# Minibinder replacements against a DUF2934 domain-containing protein

The target was a DUF2934 domain-containing protein from Polaromonas.

Target sequence: MTPDPTPEPEPAPELSEEKINEAHDAWCRAYEHVWADLSKGAYDKAAVQKAADEHWQRSPKSSPVMVASTEFTKTTQKPDGAG

Starting binder sequence: PSLKEEGEKELNEILEEARRMLRGDPEKIKYAEKEFEEMKESIDFIVRMGYSEEYVREIISAMIVGAEIFVRRLA

Here is the predicted structure of the unmutated complex.
């Protein structure tokens, strides 16, 4: 087993692991920030951080602002009567 | 140029790359084009939220990386 130092990193010049990690961090911070803003600080930090990571894994192209806004709206307009 | 225009420009560049990578698969190209239009709408929404330019730039930059990830997963 070898720790492959450089297996062939040339086809995608702008997309590095560091850049992906920075984007992941920024995405999740923005998601939580929107939740904090909309809830006026009254949110479950651990649950929101977990949800942020799950959303990013599923759809990294999405806007964290839009996703968080949509998710927050569901918590304030949840019509539970449909059963 | 506005943050919206710069973000859209970067998305267009990625979409052109996607068209090259997905050459021969018009169904995936059509799907990507639809998704990229939705991303542009999302940038417009973010720009209108009233956040600072620096913060908007960070969000858009993260979305641009996400768009690259999306294209690579699609290809």
């Amino acid at each position: 087993m070898t720790p492959d130092p450089t297996p062939e990193p040339e086809p995608a010049p702008e997309l590095s692991e560091e850049k992906i990690n920075e984007a992941h961090d920024a995405w999740c911070r923005a998601y939580e920030h929107v939740w904090a803003d909309l809830s006026k600080g009254a949110y479950d930090k651990a649950a929101v951080q977990k949800a942020a990571d799950e959303h990013w894994q599923r759809s990294p192209k999405s806007s964290p602002v839009m996703v968080a806004s949509t998710e927050f709206t569901k918590t304030t307009q949840k019509p539970d009567g449909a059963g | 140029p506005s943050l919206k225009e710069e973000g859209e420009k970067e998305l267009n560049e990625i979409l052109e790359e996607a068209r090259r990578m997905l050459r021969g698969d018009p169904e995936k190209i059509k799907y990507a084009e639809k998704e990229f239009e939705e991303m542009k709408e999302s940038i417009d929404f973010i720009v209108r939220m009233g956040y600072s330019e620096e913060y908007v730039r960070e969000i858009i930059s993260a979305m641009i990386v996400g768009a690259e990830i999306f294209v690579r997963r699609l290809a």

All structures and binding outcomes here were computational estimates, and none was measured.

## Step 1: F45L

Phe45, in the binder's second helix, lay against target Val65 and Met66. With leucine there, predicted binding was about the same, and the starting design remained the parent sequence. Leu45 kept Met66 but lost Val65, suggesting that a smaller hydrophobic side chain could serve here.

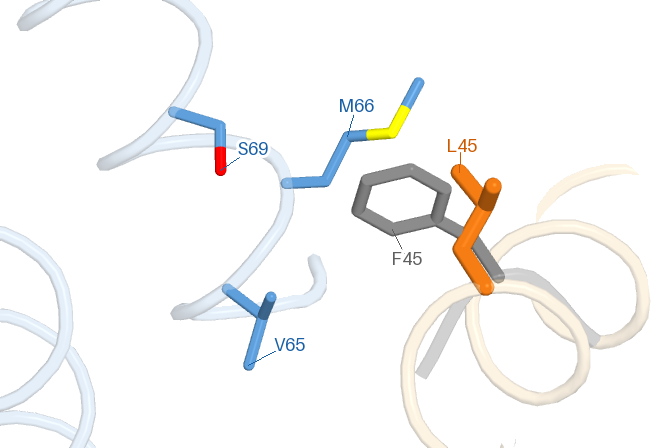
F45L beside target Val65, Met66 and Ser69, with the old side chain in gray, the new one in orange and target residues in blue. In every panel, a dashed line is a polar contact in that particular model; the discussion ignores those that don't recur across predictions.

## Step 2: R73Y

Near the end of the binder's third helix, Arg73 hydrogen-bonded to the backbone of target Gln57 and rested on target Pro60. Tyrosine was predicted to weaken binding and was dropped. Tyr73 held no lasting contact with the target, probably because its rigid ring could not follow arginine's flexible path to that backbone.

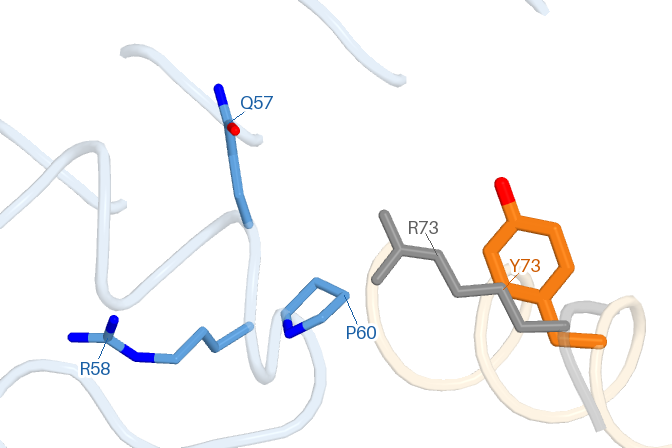
R73Y with target Gln57, Arg58 and Pro60.

## Step 3: Y55I

Binder Tyr55, in the third helix, touched target Ala30 and His33 and hydrogen-bonded to the histidine. By the model, the isoleucine variant was about as likely to bind, and it was not kept. Ile55 touched only His33, without the hydrogen bond, while binder Tyr51 gained contact with His33 and may have compensated.

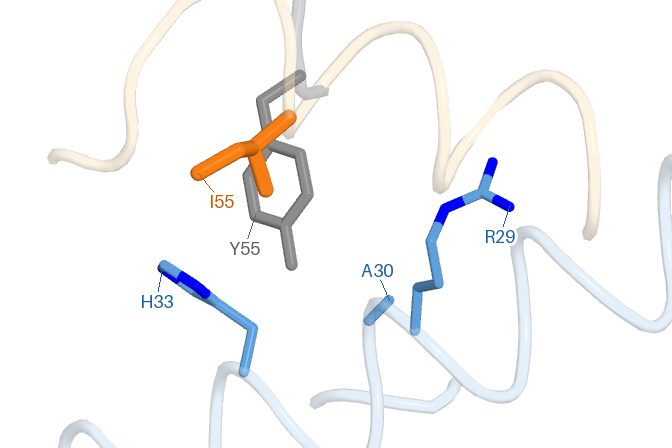
Y55I near target Arg29, Ala30 and His33.

## Step 4: S42E

Ser42, in the binder's second helix, only grazed target Ser63 and Met66. The glutamate variant was expected to be a stronger binder and became the parent sequence. Glu42 settled against Ser63, so its longer side chain probably spanned a gap that serine had left open.

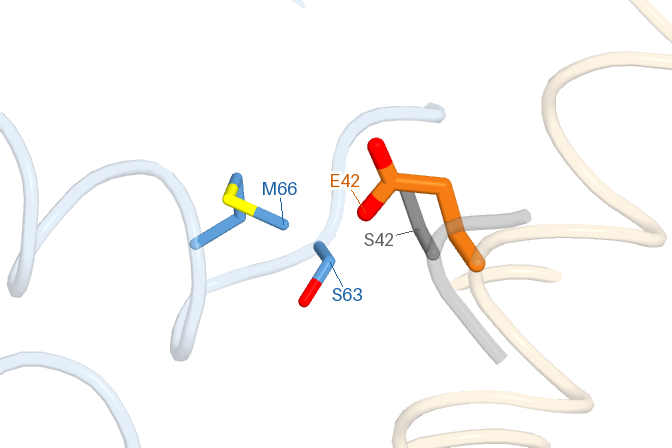
S42E alongside target Ser63 and Met66.

## Step 5: N12D

Asn12 sat in the binder's first helix and made no consistent contact with the target. Aspartate left predicted binding essentially unchanged and was not adopted. Asp12 did not engage the target either, which may explain why an added negative charge on a similarly sized side chain mattered little.

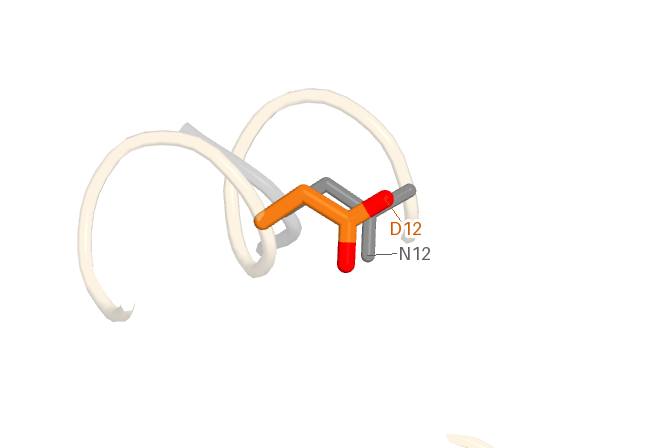
N12D, with no target residue near enough to be drawn.

## Step 6: Y55E

Glutamate replaced binder Tyr55, which lay against target Ala30 and His33 and hydrogen-bonded to the latter. The variant was expected to bind about as well as the parent sequence, which stayed in place. Glu55 preserved a hydrogen bond to His33 but gave up the ring's packing, suggesting that the ring was dispensable.

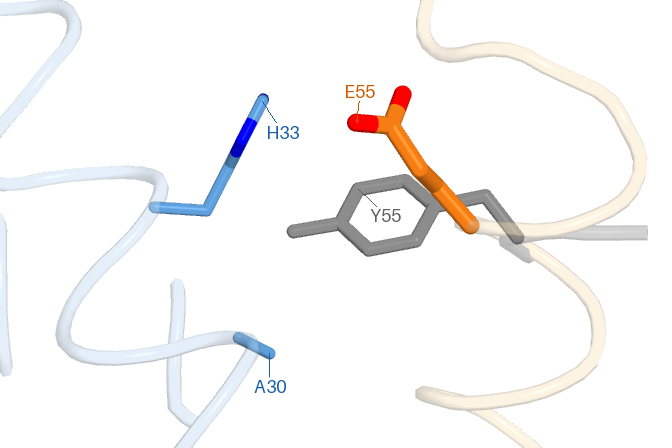
Y55E next to target Ala30 and His33.

## Step 7: E68M

In the binder's third helix, Glu68 leaned on target Leu15. Methionine was predicted to strengthen binding, and the parent sequence became S42E+E68M. Met68 met the same leucine, so the gain probably came from better matched chemistry: a flexible, nonpolar side chain suits a hydrocarbon surface, whereas a carboxylate is costly to withdraw from water.

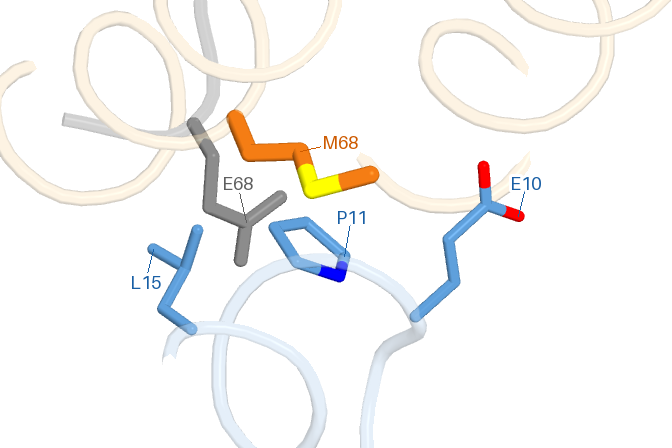
E68M with target Glu10, Pro11 and Leu15.

## Step 8: I14T

Binder Ile14, in the first helix, had no regular partner on the target. With threonine, the design was less likely to bind, by the model, and isoleucine stayed. Thr14 also lacked a partner, so the contacts did not explain the result. A smaller, more polar residue may have loosened the binder's own hydrophobic packing.

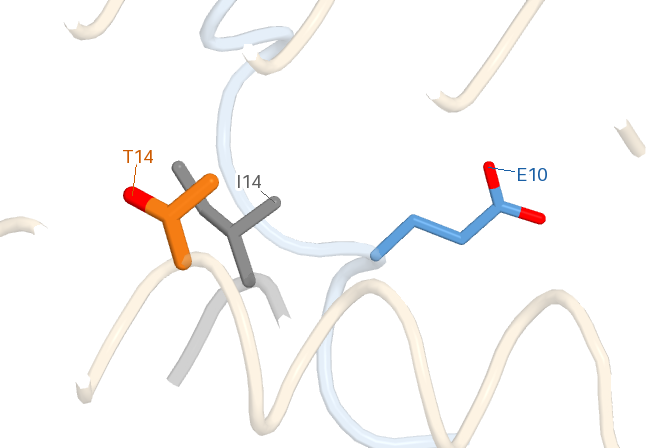
I14T and target Glu10.

## Step 9: Y55E

Y55E was tried again, now on S42E+E68M, where binder Tyr55 still touched target Ala30 and His33 and hydrogen-bonded to His33. Predicted binding hardly moved, and tyrosine was retained. This time Glu55 made no persistent target contact, and binder Glu42 lost a contact with target Met66. Position 55 apparently contributed little that the interface needed.

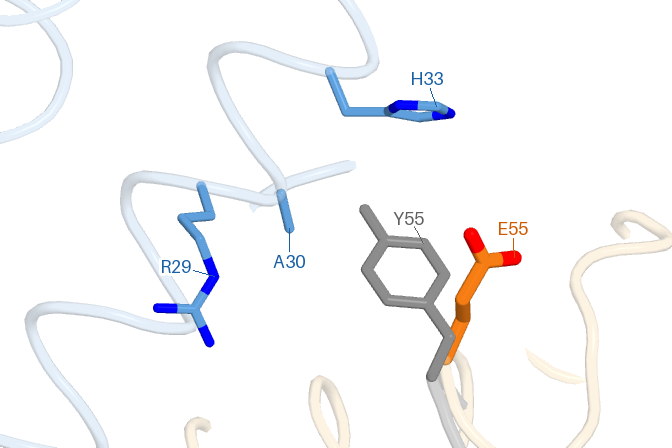
Y55E with target Arg29, Ala30 and His33.

## Step 10: R73L

Leucine took the place of binder Arg73, which bonded to the target backbone at Gln57 and lay over target Pro60. The result was expected to be a much weaker binder and was discarded. Leu73 lost its hold on the target, and binder Met63 lost contact with target Pro64. Leucine is short and has no side-chain hydrogen-bond donor, so this step, like R73Y, suggested a need for arginine's reach and bonding geometry.

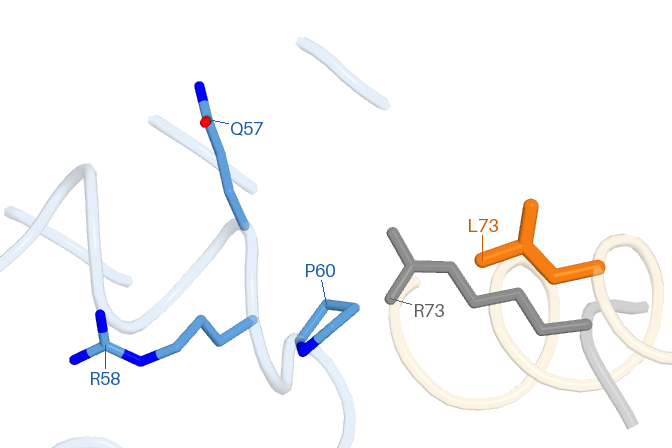
R73L beside target Gln57, Arg58 and Pro60.

## Step 11: M63S

Met63, in the binder's third helix, lay along target Ser62, Ser63 and Pro64, where a loop entered a helix. Serine was predicted to weaken binding and was rejected. It only skimmed those residues, probably leaving empty the space that methionine had filled. Binder Ala62 also lost target Trp27, and new contacts from binder Glu58 to target Ala26 and binder Met68 to target Pro13 did not make up the difference.

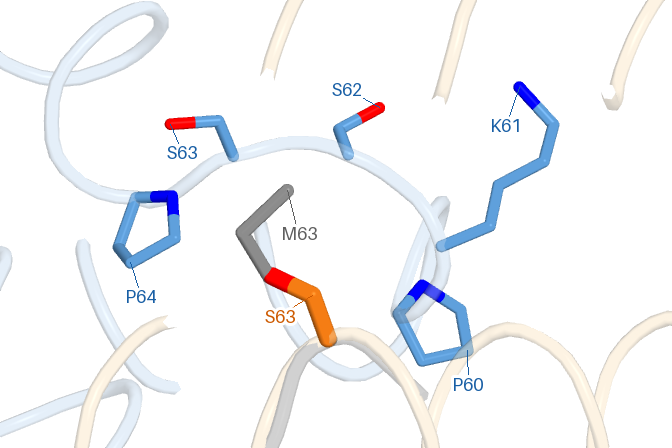
M63S with target Pro60, Lys61, Ser62, Ser63 and Pro64.

## Step 12: I14K

Binder Ile14, which had no sustained target contact, was changed to lysine. The model made this variant less likely to bind, so it was set aside. Lys14 found no target partner. Binder Phe45 and Ile46 gained contact with target Val65, while binder Met39 lost target Lys61 and binder Met63 lost target Ser62. A charge at a position suited to hydrophobic packing may have shifted the binder's helices.

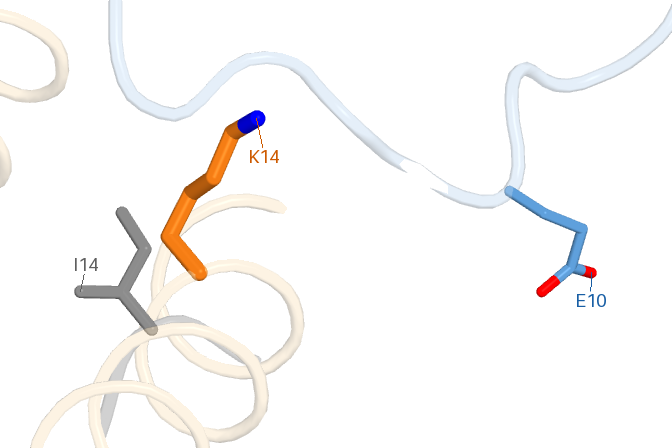
I14K and target Glu10.

## Step 13: E58Q

Glu58, in the binder's third helix, made only glancing contact with target Arg29. Glutamine had no clear effect on predicted binding and was not carried forward. Gln58 brushed target Ala26, while binder Glu42 lost target Met66 and binder Ala62 lost target Trp27. The negative charge seemed to add little in this arrangement.

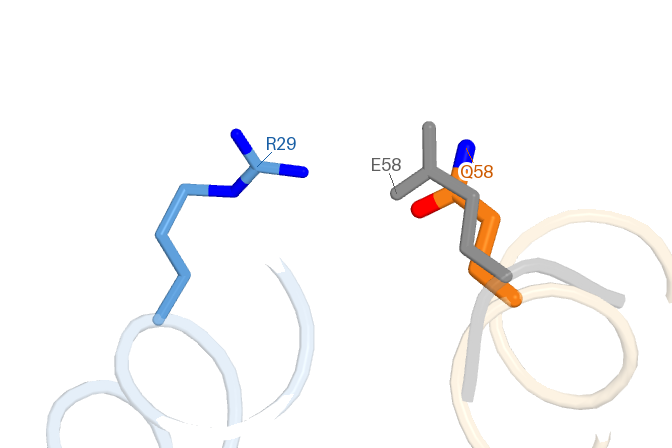
E58Q near target Arg29.

## Step 14: I14V

Valine replaced binder Ile14, again starting from no stable target contact. The variant was about as likely to bind, by the model, and the parent sequence stood. Val14 and binder Met68 touched target Pro13, binder Glu58 gained target Ala26, and binder Ala62 lost target Trp27. Unlike threonine and lysine, valine is wholly nonpolar, so it plausibly preserved the binder's internal packing.

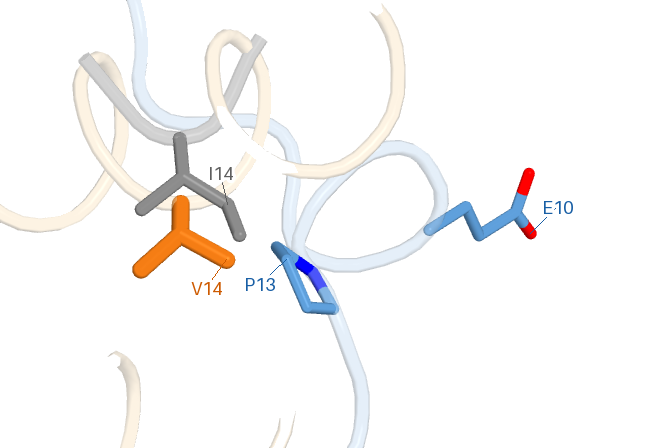
I14V with target Glu10 and Pro13.

## Step 15: I46T

In the parent sequence, Ile46 of the binder's second helix scarcely reached target Ser63 and Val65. Threonine was predicted to strengthen binding greatly, and the parent sequence became S42E+I46T+E68M. Thr46 hydrogen-bonded to Ser63 and fitted against Val65. Its hydroxyl and methyl groups probably suited this mixed polar and nonpolar patch better than isoleucine's plain hydrocarbon.

Changes farther along the interface may also have contributed. Binder Phe45 gained target Val65, and binder Tyr51 met target Val34 and hydrogen-bonded to target Asp37, although binder Tyr55 lost its hydrogen bond to target His33.

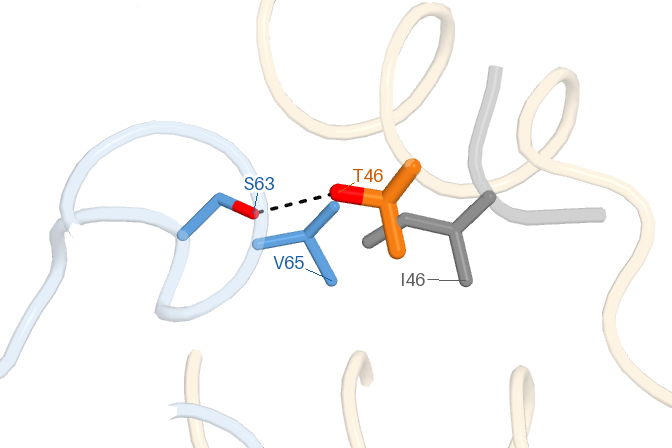
I46T beside target Ser63 and Val65.

## Step 16: E58Q

Binder Glu58 now rested on target Ala26 and formed a salt bridge with target Arg29. The glutamate-to-glutamine replacement left expected binding much as it was, and it was not kept. Gln58 had no lasting target contact, and binder Met63 lost target Pro64. The salt bridge seemed to offer little net benefit, perhaps because water competes well for charged groups.

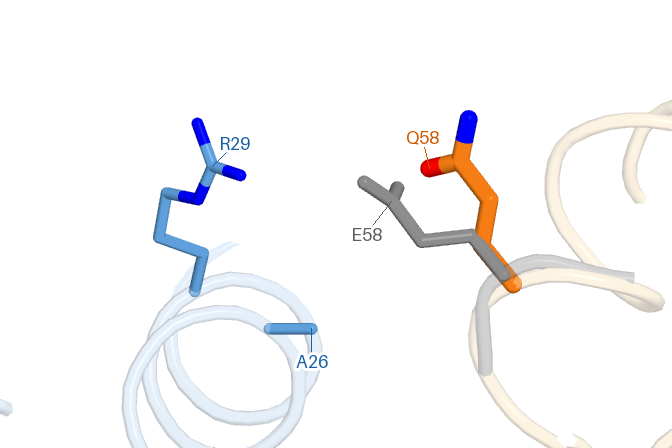
E58Q with target Ala26 and Arg29.

## Step 17: M39W

Met39, in the binder's second helix, lay against target Lys61. The tryptophan variant was expected to be a weaker binder, so methionine stayed. Trp39 kept the contact and added a hydrogen bond to the Lys61 backbone, and binder Phe36 also reached that lysine. Binder Glu58 lost its salt bridge to target Arg29, but a similar loss had been tolerated in E58Q. The contacts therefore gave no clear explanation, though the bulky ring may have strained the fit.

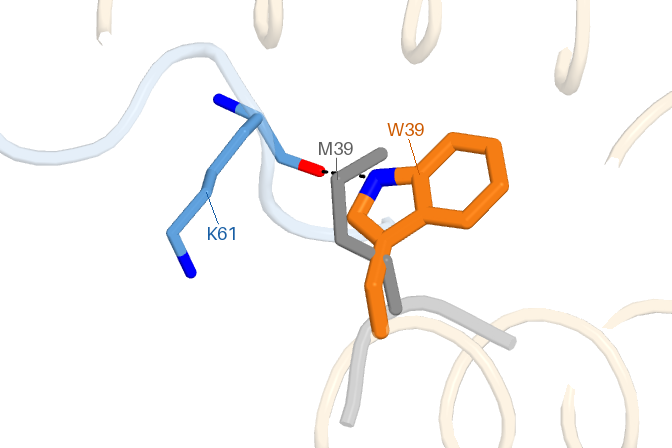
M39W next to target Lys61.

## Step 18: R72E

Arg72, late in the binder's third helix, touched target Leu15. Reversing its charge with glutamate made little difference to predicted binding, and the parent sequence was retained. Glu72 touched Leu15 as well, suggesting that the contact relied on the hydrocarbon stem that both side chains share.

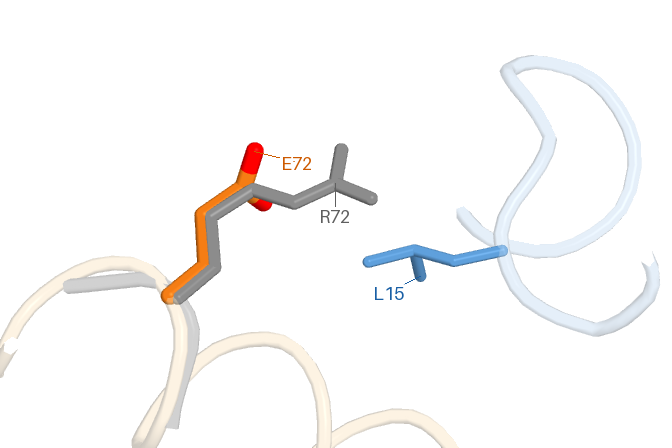
R72E alongside target Leu15.

## Final design: S42E+I46T+E68M

The best design carried S42E+I46T+E68M. It was expected to be a much stronger binder than the starting design, and its interface was predicted with confidence.

Final binder sequence: PSLKEEGEKELNEILEEARRMLRGDPEKIKYAEKEFEEMKEEIDFTVRMGYSEEYVREIISAMIVGAMIFVRRLA

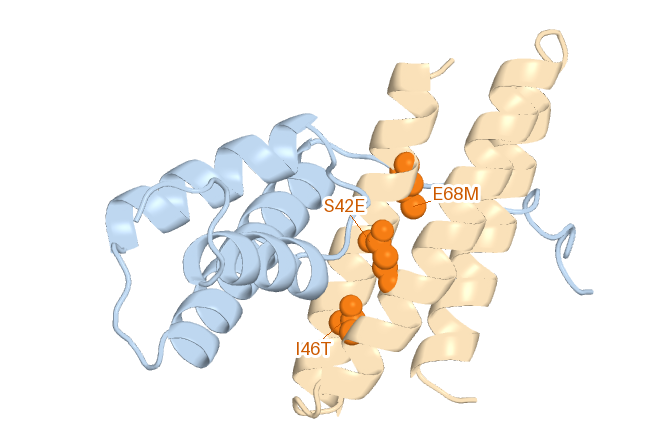
The whole final complex, with the target in pale blue, the binder in pale orange and the side chains of S42E+I46T+E68M as orange spheres.

## What the predictions favored

Much of the modelled interface gathered around the target stretch from Gln57 to Met66. There the predictions favored threonine at binder position 46, hydrogen-bonding to target Ser63 while touching Val65, and glutamate at 42, which in the final design bonded to the target Ser63 backbone and touched Met66. They also favored methionine's long nonpolar chain at binder position 63 and arginine's long, flexible hydrogen-bond donor at 73. Against target Leu15, nonpolar methionine was preferred to glutamate at binder position 68.

Other contacts went untested, including binder Ile59 against target Ala30, Pro64 and Val65, binder Ile69 among target Leu15, Ile20, Trp56 and Pro60, and the salt bridge from binder Glu35 to target Lys61. Binder positions 12, 45, 55, 58 and 72 tolerated the replacements tried, even when a hydrogen bond or salt bridge disappeared.

On the binder, the predictions argued against tyrosine and especially leucine at 73, serine at 63 and bulky tryptophan at 39. They also disfavored polar threonine or charged lysine at 14, where isoleucine or valine was preferred despite little direct contact with the target.